The target is a DUF2237 domain-containing protein, and the binder is a nanobody, with each chain numbered sequentially as shown.

Target sequence: MPFHPDPKINGLNVLGEPLASCCFSPITGYFRNGFCHTATTDLGQHTVCAEMTSEFLNFSQKVGNDLITPLPEHGFPGLQPGDFWCLCVTRWVEAYQNDMAPRVKLQACHQAVLAYVPLDLLMEYAV
Starting nanobody sequence: DVQLQASGGGSVQAGGSLRLSCVASQNISDFNTLGWYRQVPGSQRERVALIYEERTAYAGSVEGRFTISRDNAKNSIYLQMNNLKPEDSAVYYCRARGDRAYWGQGTQVTVSS

In silico complex, binder last:
């Protein structure tokens, strides 16, 4: 059954605790509320709160997920090294498979990530 | 500048137990993730057991048999290995990760059938 929860209330992180904020500057999240909340409408599952690096940003651009170029009409500011951002889980997995995975803020990663990435692997990348 | 000294390896019969120790030269509470990894020659180093804050996670092949623990007062990380099997034979490395990762020199575990 489709589930459309209030993003601020219904999230646990990968540690089984209340989901913490990812980042407000830049403001991130599928709902642009600073949290890696998700819902059935979030087909990309923007659930991984990751710290941007130059290496990852360049890799992501090369493989077709340009996070550098601002898109003002869509409220996307372009990201820089040091920014935190709610990444699509499959994009984080792609980066991992290419030795380019950025570190993650576990407290801000939605529990849905665990369907794709086991906790011990995520813990290896914890900030 | 951070030193990790692993010890406690040795030879043991299958079904036996060993306890590995890793002593750090500074407070282990300063690190995000502490862990044990192992490597067989010619293979990639694999995760065995990790601690992040109060949480532990284990590789499936060792779950229920191995226990990772820490003693912050002694700056030490431990791996209790029970019901050892020949496939557990490897060099075991401790690791402490904050902004960067530090590795111990390794300690050999050999399990004979």
């Amino acid at each position: 059954m489709p589930f459309h929860p209030d993003p601020k209330i219904n999230g646990l992180n990968v540690l089984g605790e209340p989901l913490a904020s990812c980042c407000f500057s830049p403001i991130t999240g599928y709902f642009r509320n600073g949290f890696c909340h998700t819902a059935t409408t979030d087909l990309g599952q923007h659930t991984v709160c990751a710290e941007m690096t130059s290496e990852f940003l360049n890799f992501s651009q090369k493989v077709g997920n340009d996070l550098i170029t601002p898109l003002p009409e869509h409220g996307f500011p372009g990201l820089q090294p040091g920014d935190f951002w709610c990444l699509c889980v499959t994009r984080w997995v792609e980066a991992y498979q290419n030795d380019m995975a950025p570190r993650v803020k576990l407290q801000a990663c939605h529990q849905a990530v665990l369907a794709y990435v086991p906790l011990d692997l995520l813990m290896e990348y914890a900030v | 500048d951070v030193q990790l000294q692993a010890s406690g390896g040795g030879s043991v019969q299958a079904g036996g137990s060993l306890r590995l120790s890793c002593v750090a030269s500074q407070n282990i509470s300063d690190f995000n993730t502490l862990g044990w990894y192992r490597q067989v020659p010619g293979s990639q180093r694999e995760r065995v057991a990790l601690i992040y804050e109060e949480r532990t996670a284990y590789a499936g092949s060792v779950e229920g048999r191995f226990t990772i623990s820490r003693d912050n007062a002694k700056n030490s990380i431990y791996l209790q290995m029970n019901n050892l099997k020949p496939e557990d034979s490897a060099v075991y490395y401790c690791r402490a990760r904050g902004d960067r990762a530090y590795w111990g020199q390794g300690t050999q575990v050999t399990v004979s059938s």

The complexes below are computed models, and every judgement about binding comes from those models and the confidence placed in their interfaces, not from any measurement.

The first mutant carries I51Y. I51 sits in CDR2 of the nanobody and makes only marginal contact with M123 of the target. In silico, the mutant underperforms the starting design by a wide margin, so the starting design remains the baseline. The model finds no reliable placement for Y51, which leaves no new contacts to read. Tyrosine is much bulkier than isoleucine and more polar, and this position may lack room for it, though the contacts alone don't show that.

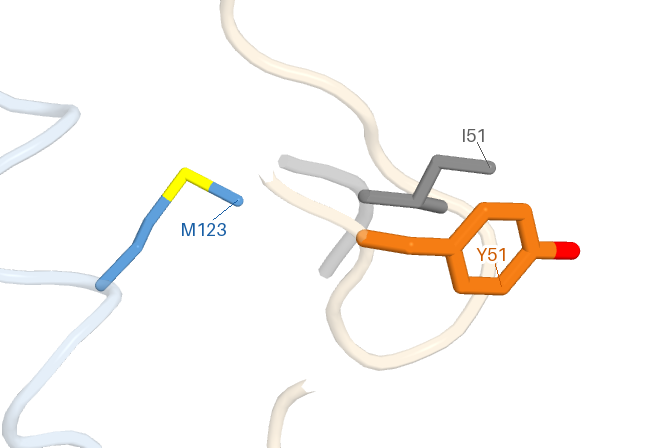
Close-up of I51Y with the old side chain in gray, the new one in orange and the target's M123 in blue. Only one of the repeated predictions is pictured each time, with dashes for its possible hydrogen bonds; only those that persist from model to model count as bonds in the text.

Next comes Y52K, also in CDR2. In the baseline, Y52 packs against the target's L15, L106, M123 and A126, and hydrogen-bonds to its Q107. Predicted affinity falls sharply, and the baseline keeps Y52. The mutant's complex is not modelled with confidence, so K52 has no dependable contacts. A likely reason is that lysine replaces a broad aromatic ring with a flexible, charged chain, a poor match for a largely nonpolar patch.

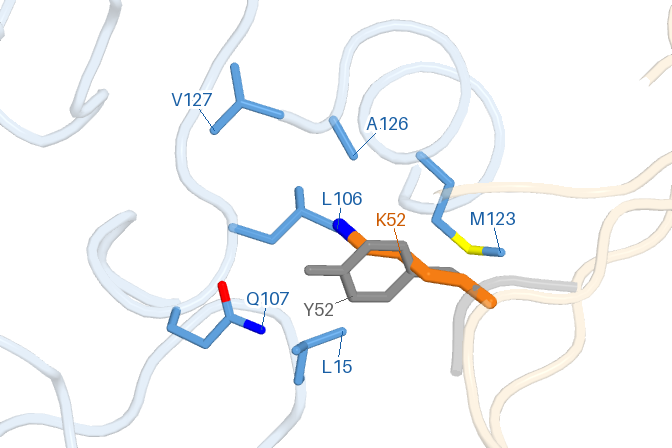
Close-up of Y52K, with the mutant laid onto the earlier design's pose, near the target's L15, L106, Q107, M123, A126 and V127.

The substitution E53L changes the neighboring CDR2 residue. E53 hydrogen-bonds to Q107 of the target. This mutant outperforms the baseline in silico, and E53L is carried forward. L53 itself only grazes Q107, so the hydrogen bond is gone. Elsewhere, the binder's R55 now packs on the target's E17, and A57 on L119. Perhaps a charged side chain held by one hydrogen bond gave little return for the water it had to shed, but the contacts don't settle the matter.

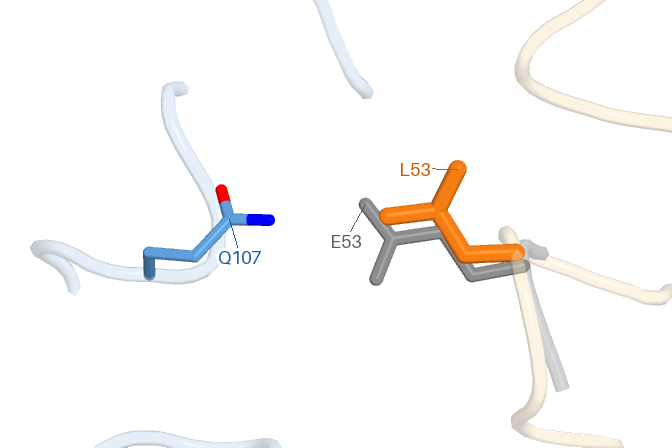
Close-up of E53L beside the target's Q107.

L50Y comes next. L50, at the start of CDR2, packs against D120, M123 and E124 of the target. The substitution is predicted to be severely damaging, and the baseline stays as it was. No trustworthy pose emerges for Y50, so its contacts can't be compared with leucine's. Tyrosine's larger, more polar side chain may simply fit poorly where the compact leucine sat.

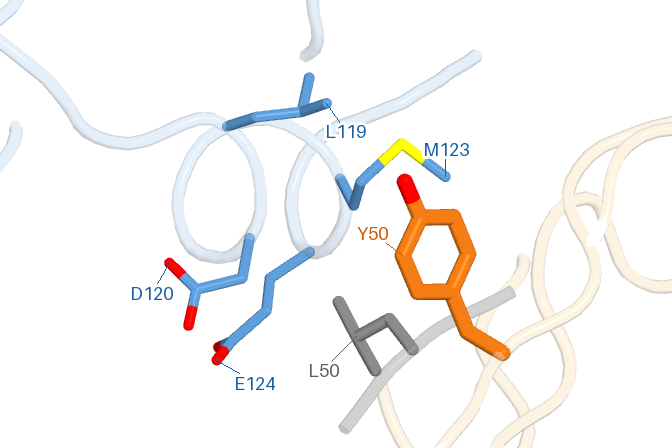
Close-up of L50Y with the target's L119, D120, M123 and E124.

R97Y moves to CDR3. R97 packs on the target's R103, even though the two arginines carry the same charge. Replacing it brings a large predicted loss, and R97 stays in the baseline. The model does not place Y97 confidently. Removing a like-charge pair might sound helpful, so charge repulsion evidently doesn't account for this result, and the contacts offer no clear alternative.

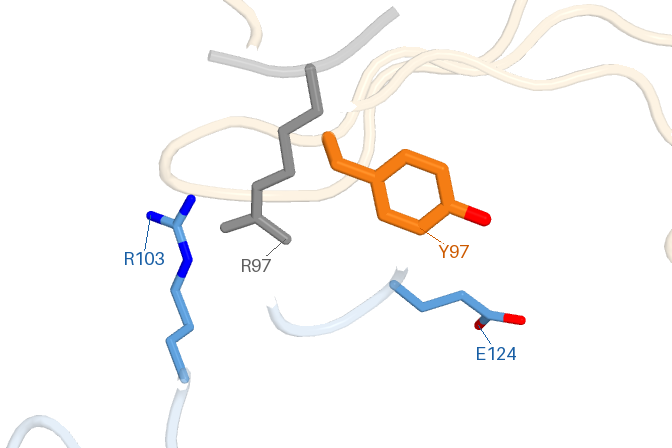
Close-up of R97Y near the target's R103 and E124.

In I51E, the CDR2 isoleucine that lightly touches the target's M123 becomes glutamate. The substitution is expected to hurt badly, and the baseline is unchanged. Again the modelled complex is too uncertain to supply contacts for the new side chain. Glutamate brings a negative charge to a spot held by a nonpolar residue. Since I51 does so little at the interface, its role may lie within the nanobody itself, but that is only an inference.

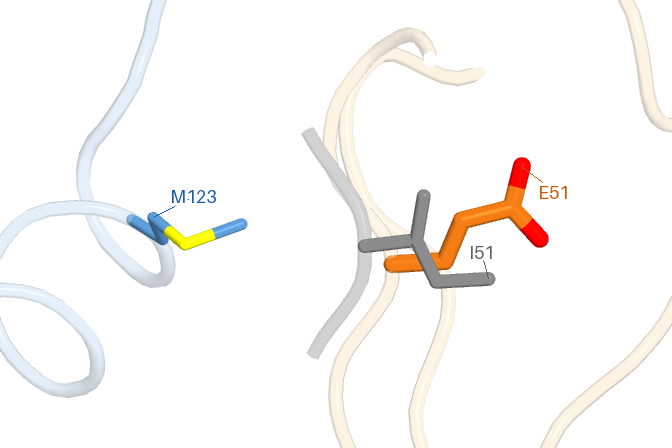
Close-up of I51E and the target's M123.

R55Y replaces a CDR2 arginine that has several contacts. The side chain of R55 hydrogen-bonds to the backbone of the target's L15, packs on L15 and E17, and forms a salt bridge with E17. The mutant is predicted to be advantageous, and the baseline now includes R55Y alongside E53L. Y55 still packs on L15 and E17, and a hydrogen bond to E17 takes the place of the salt bridge. Tyrosine can pair an aromatic surface with a polar hydroxyl, which plausibly suits a nonpolar residue next to an acidic one.

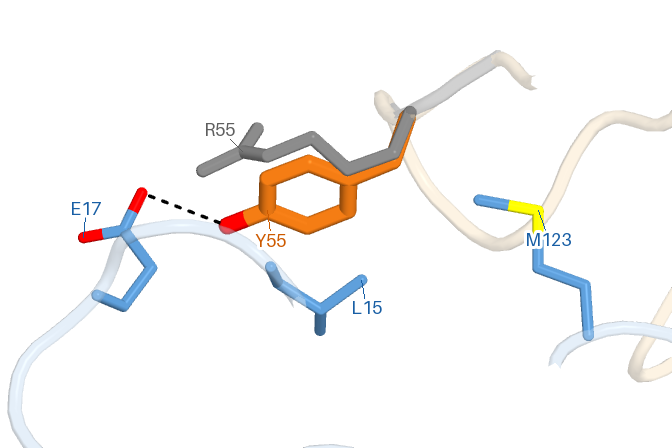
Close-up of R55Y with the target's L15, E17 and M123.

T33V affects CDR1. The side chain of T33 hydrogen-bonds to the backbone of M123 in the target. Predicted affinity rises, and T33V joins the baseline. V33 makes only light contact with M123, E124 and A126. Meanwhile the side chain of the binder's R97 gains hydrogen bonds to the backbone of E124 and A126, while Y37 loses its hydrogen bond to E124 and L50 its packing on D120. A nonpolar side chain may sit more easily beside M123 and A126, though the shift at R97 could matter as much.

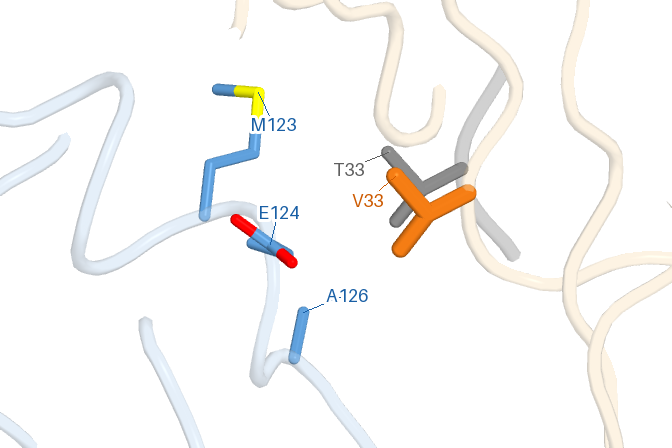
Close-up of T33V near the target's M123, E124 and A126.

R97D revisits CDR3 in the updated baseline, where R97 packs on the target's R103 and its side chain hydrogen-bonds to the backbone of E124 and A126. The mutant underperforms in silico, and R97 is retained. D97 does form a salt bridge with R103, and the binder's N32 gains a hydrogen bond to the backbone of A126. However, N32 no longer packs on V127, and the backbones of G98 and D99 lose their hydrogen bonds to R103. The new charge pairing apparently doesn't make up for the contacts lost.

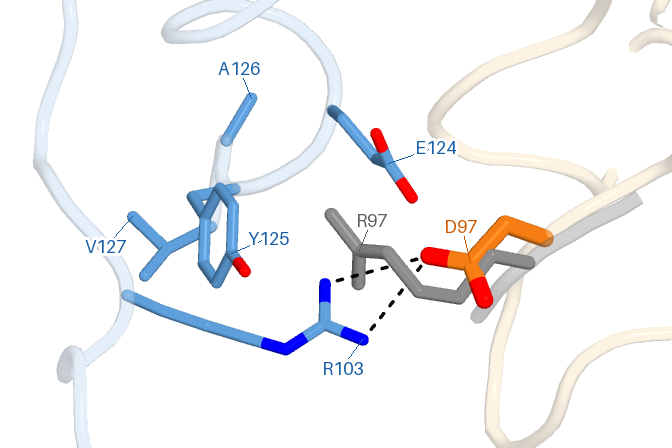
Close-up of R97D with the target's R103, E124, Y125, A126 and V127.

With L50K, the CDR2 leucine that now packs on the target's M123 and E124 becomes lysine. A predicted loss follows, and L50 stays. K50 keeps that packing and adds a salt bridge with E124, plus a side-chain hydrogen bond to the backbone of D120. The binder's N32, by contrast, loses its contacts with V127. One reading is that placing a charged group where a nonpolar one was buried costs more than the added polar contacts return.

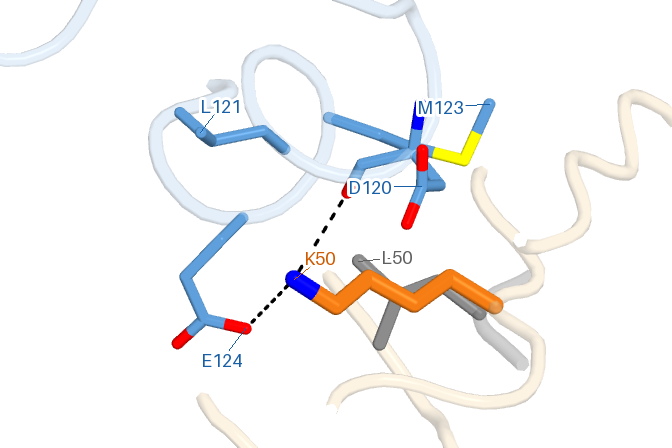
Close-up of L50K with the target's D120, L121, M123 and E124.

Y55L tests the CDR2 tyrosine that packs on the target's L15 and E17 and hydrogen-bonds to E17. Predicted affinity drops steeply, leaving Y55 in the baseline. L55 still packs on L15 but has no listed contact with E17. The binder's Y52 picks up a hydrogen bond to the backbone of V127, yet its packing on Q107 and A57's packing on L119 disappear. Leucine has no hydroxyl to hydrogen-bond with the acid, which probably contributes to the loss.

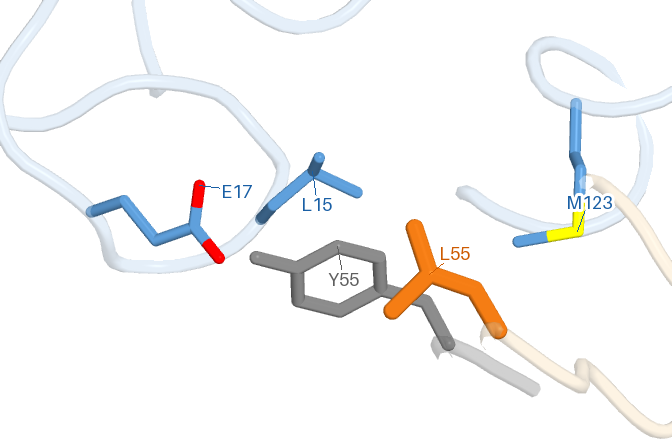
Close-up of Y55L near the target's L15, E17 and M123.

Y52R returns to the CDR2 tyrosine, which now packs on L106, Q107, M123 and A126 of the target and hydrogen-bonds to Q107. The outcome is a large predicted loss, and Y52 remains. The mutant's interface is not modelled reliably enough to assign contacts to R52. As with lysine, a positive charge probably sits poorly against the nonpolar side chains here.

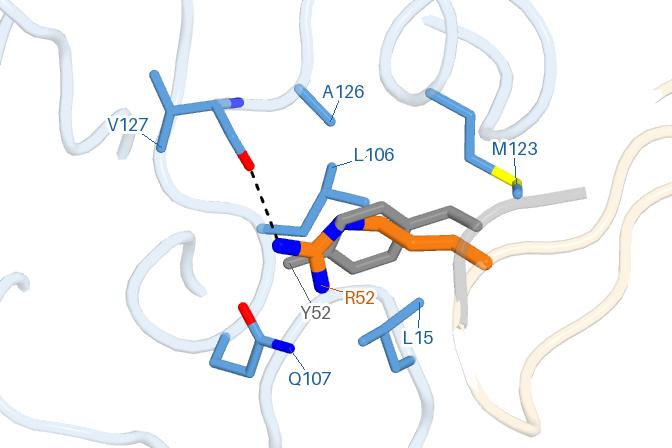
Close-up of Y52R with the target's L15, L106, Q107, M123, A126 and V127.

L53V trims the CDR2 leucine, which only brushes the target's Q107. The substitution is predicted to be tolerated, with essentially no change, and the baseline keeps L53. V53 has no lasting contact with the target. Because L53 contributed so little contact, a smaller nonpolar residue has little to lose.

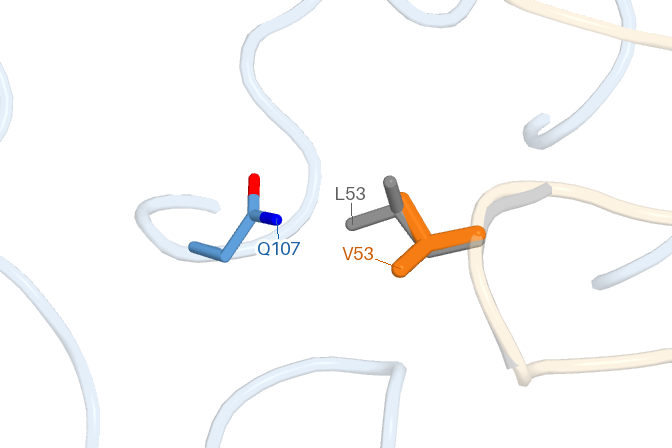
Close-up of L53V beside the target's Q107.

Y52W swaps one aromatic residue for another. Y52 packs on the target's L106, Q107, M123 and A126, with a hydrogen bond to Q107. In silico, the mutant falls far short of the baseline, which is kept. There is no dependable pose from which to read W52's contacts. Tryptophan is larger and lacks tyrosine's hydroxyl, so aromatic character alone does not seem to be enough.

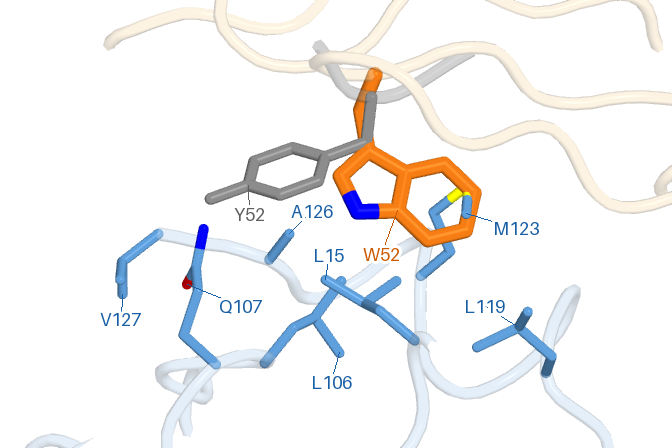
Close-up of Y52W, with the mutant laid onto the earlier design's pose, near the target's L15, L106, Q107, L119, M123, A126 and V127.

Y55M puts a flexible nonpolar side chain where Y55 packs on the target's L15 and E17 and hydrogen-bonds to E17. It is expected to hurt, and Y55 is kept. M55 holds on to the packing against L15 but loses both contacts with E17. Methionine, like leucine, can't replace the tyrosine's hydrogen bond.

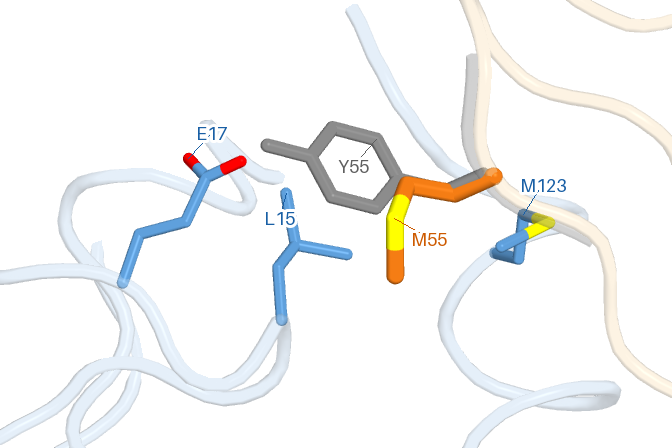
Close-up of Y55M with the target's L15, E17 and M123.

R100G removes a CDR3 side chain that makes only slight contact with the target's R103. Predicted affinity holds about level, and the baseline is left as it was. G100 has no steady contact with the target. A side chain that contributes so little can apparently be removed at little cost.

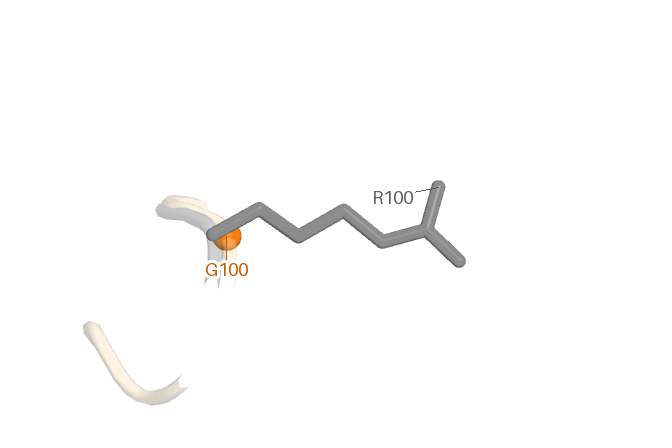
Close-up of R100G, where no target residue is close enough to be drawn.

The overall best is therefore the mutant combining T33V + E53L + R55Y, with a large predicted gain over the starting design.

Final nanobody sequence: DVQLQASGGGSVQAGGSLRLSCVASQNISDFNVLGWYRQVPGSQRERVALIYLEYTAYAGSVEGRFTISRDNAKNSIYLQMNNLKPEDSAVYYCRARGDRAYWGQGTQVTVSS

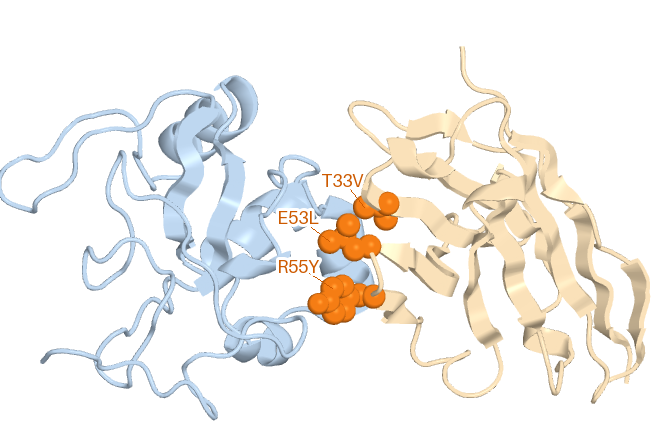
The whole final complex, with the target in pale blue, the binder in pale orange and the side chains that differ from the start as orange spheres.

For this target, the predictions favor a binder whose CDR2 fits a mixed surface closely. Position 52 calls for tyrosine, which offers an aromatic face to L106, M123 and A126 and a hydrogen bond to Q107; lysine, arginine and tryptophan are all predicted to be damaging. Position 55 also favors tyrosine, which reaches both L15 and E17. Arginine does less well there, and so do leucine and methionine, which keep only L15. Position 50 favors leucine against M123 and E124, and neither a bulkier tyrosine nor a charged lysine is expected to help, even with a new salt bridge.

At position 53, the predictions prefer a small or medium nonpolar residue to glutamate, with leucine and valine about equal. Valine outperforms threonine at position 33, though changes elsewhere in the interface blur the reason. R97 is best kept: tyrosine and aspartate both underperform, so its charge relative to R103 is a poor guide. I51 is also best left alone, although its slight target contact doesn't explain why, while position 100 appears free to vary, at least to glycine. R47, which forms salt bridges with D120 and E124, is part of the modelled interface but was never varied, so its importance remains untested.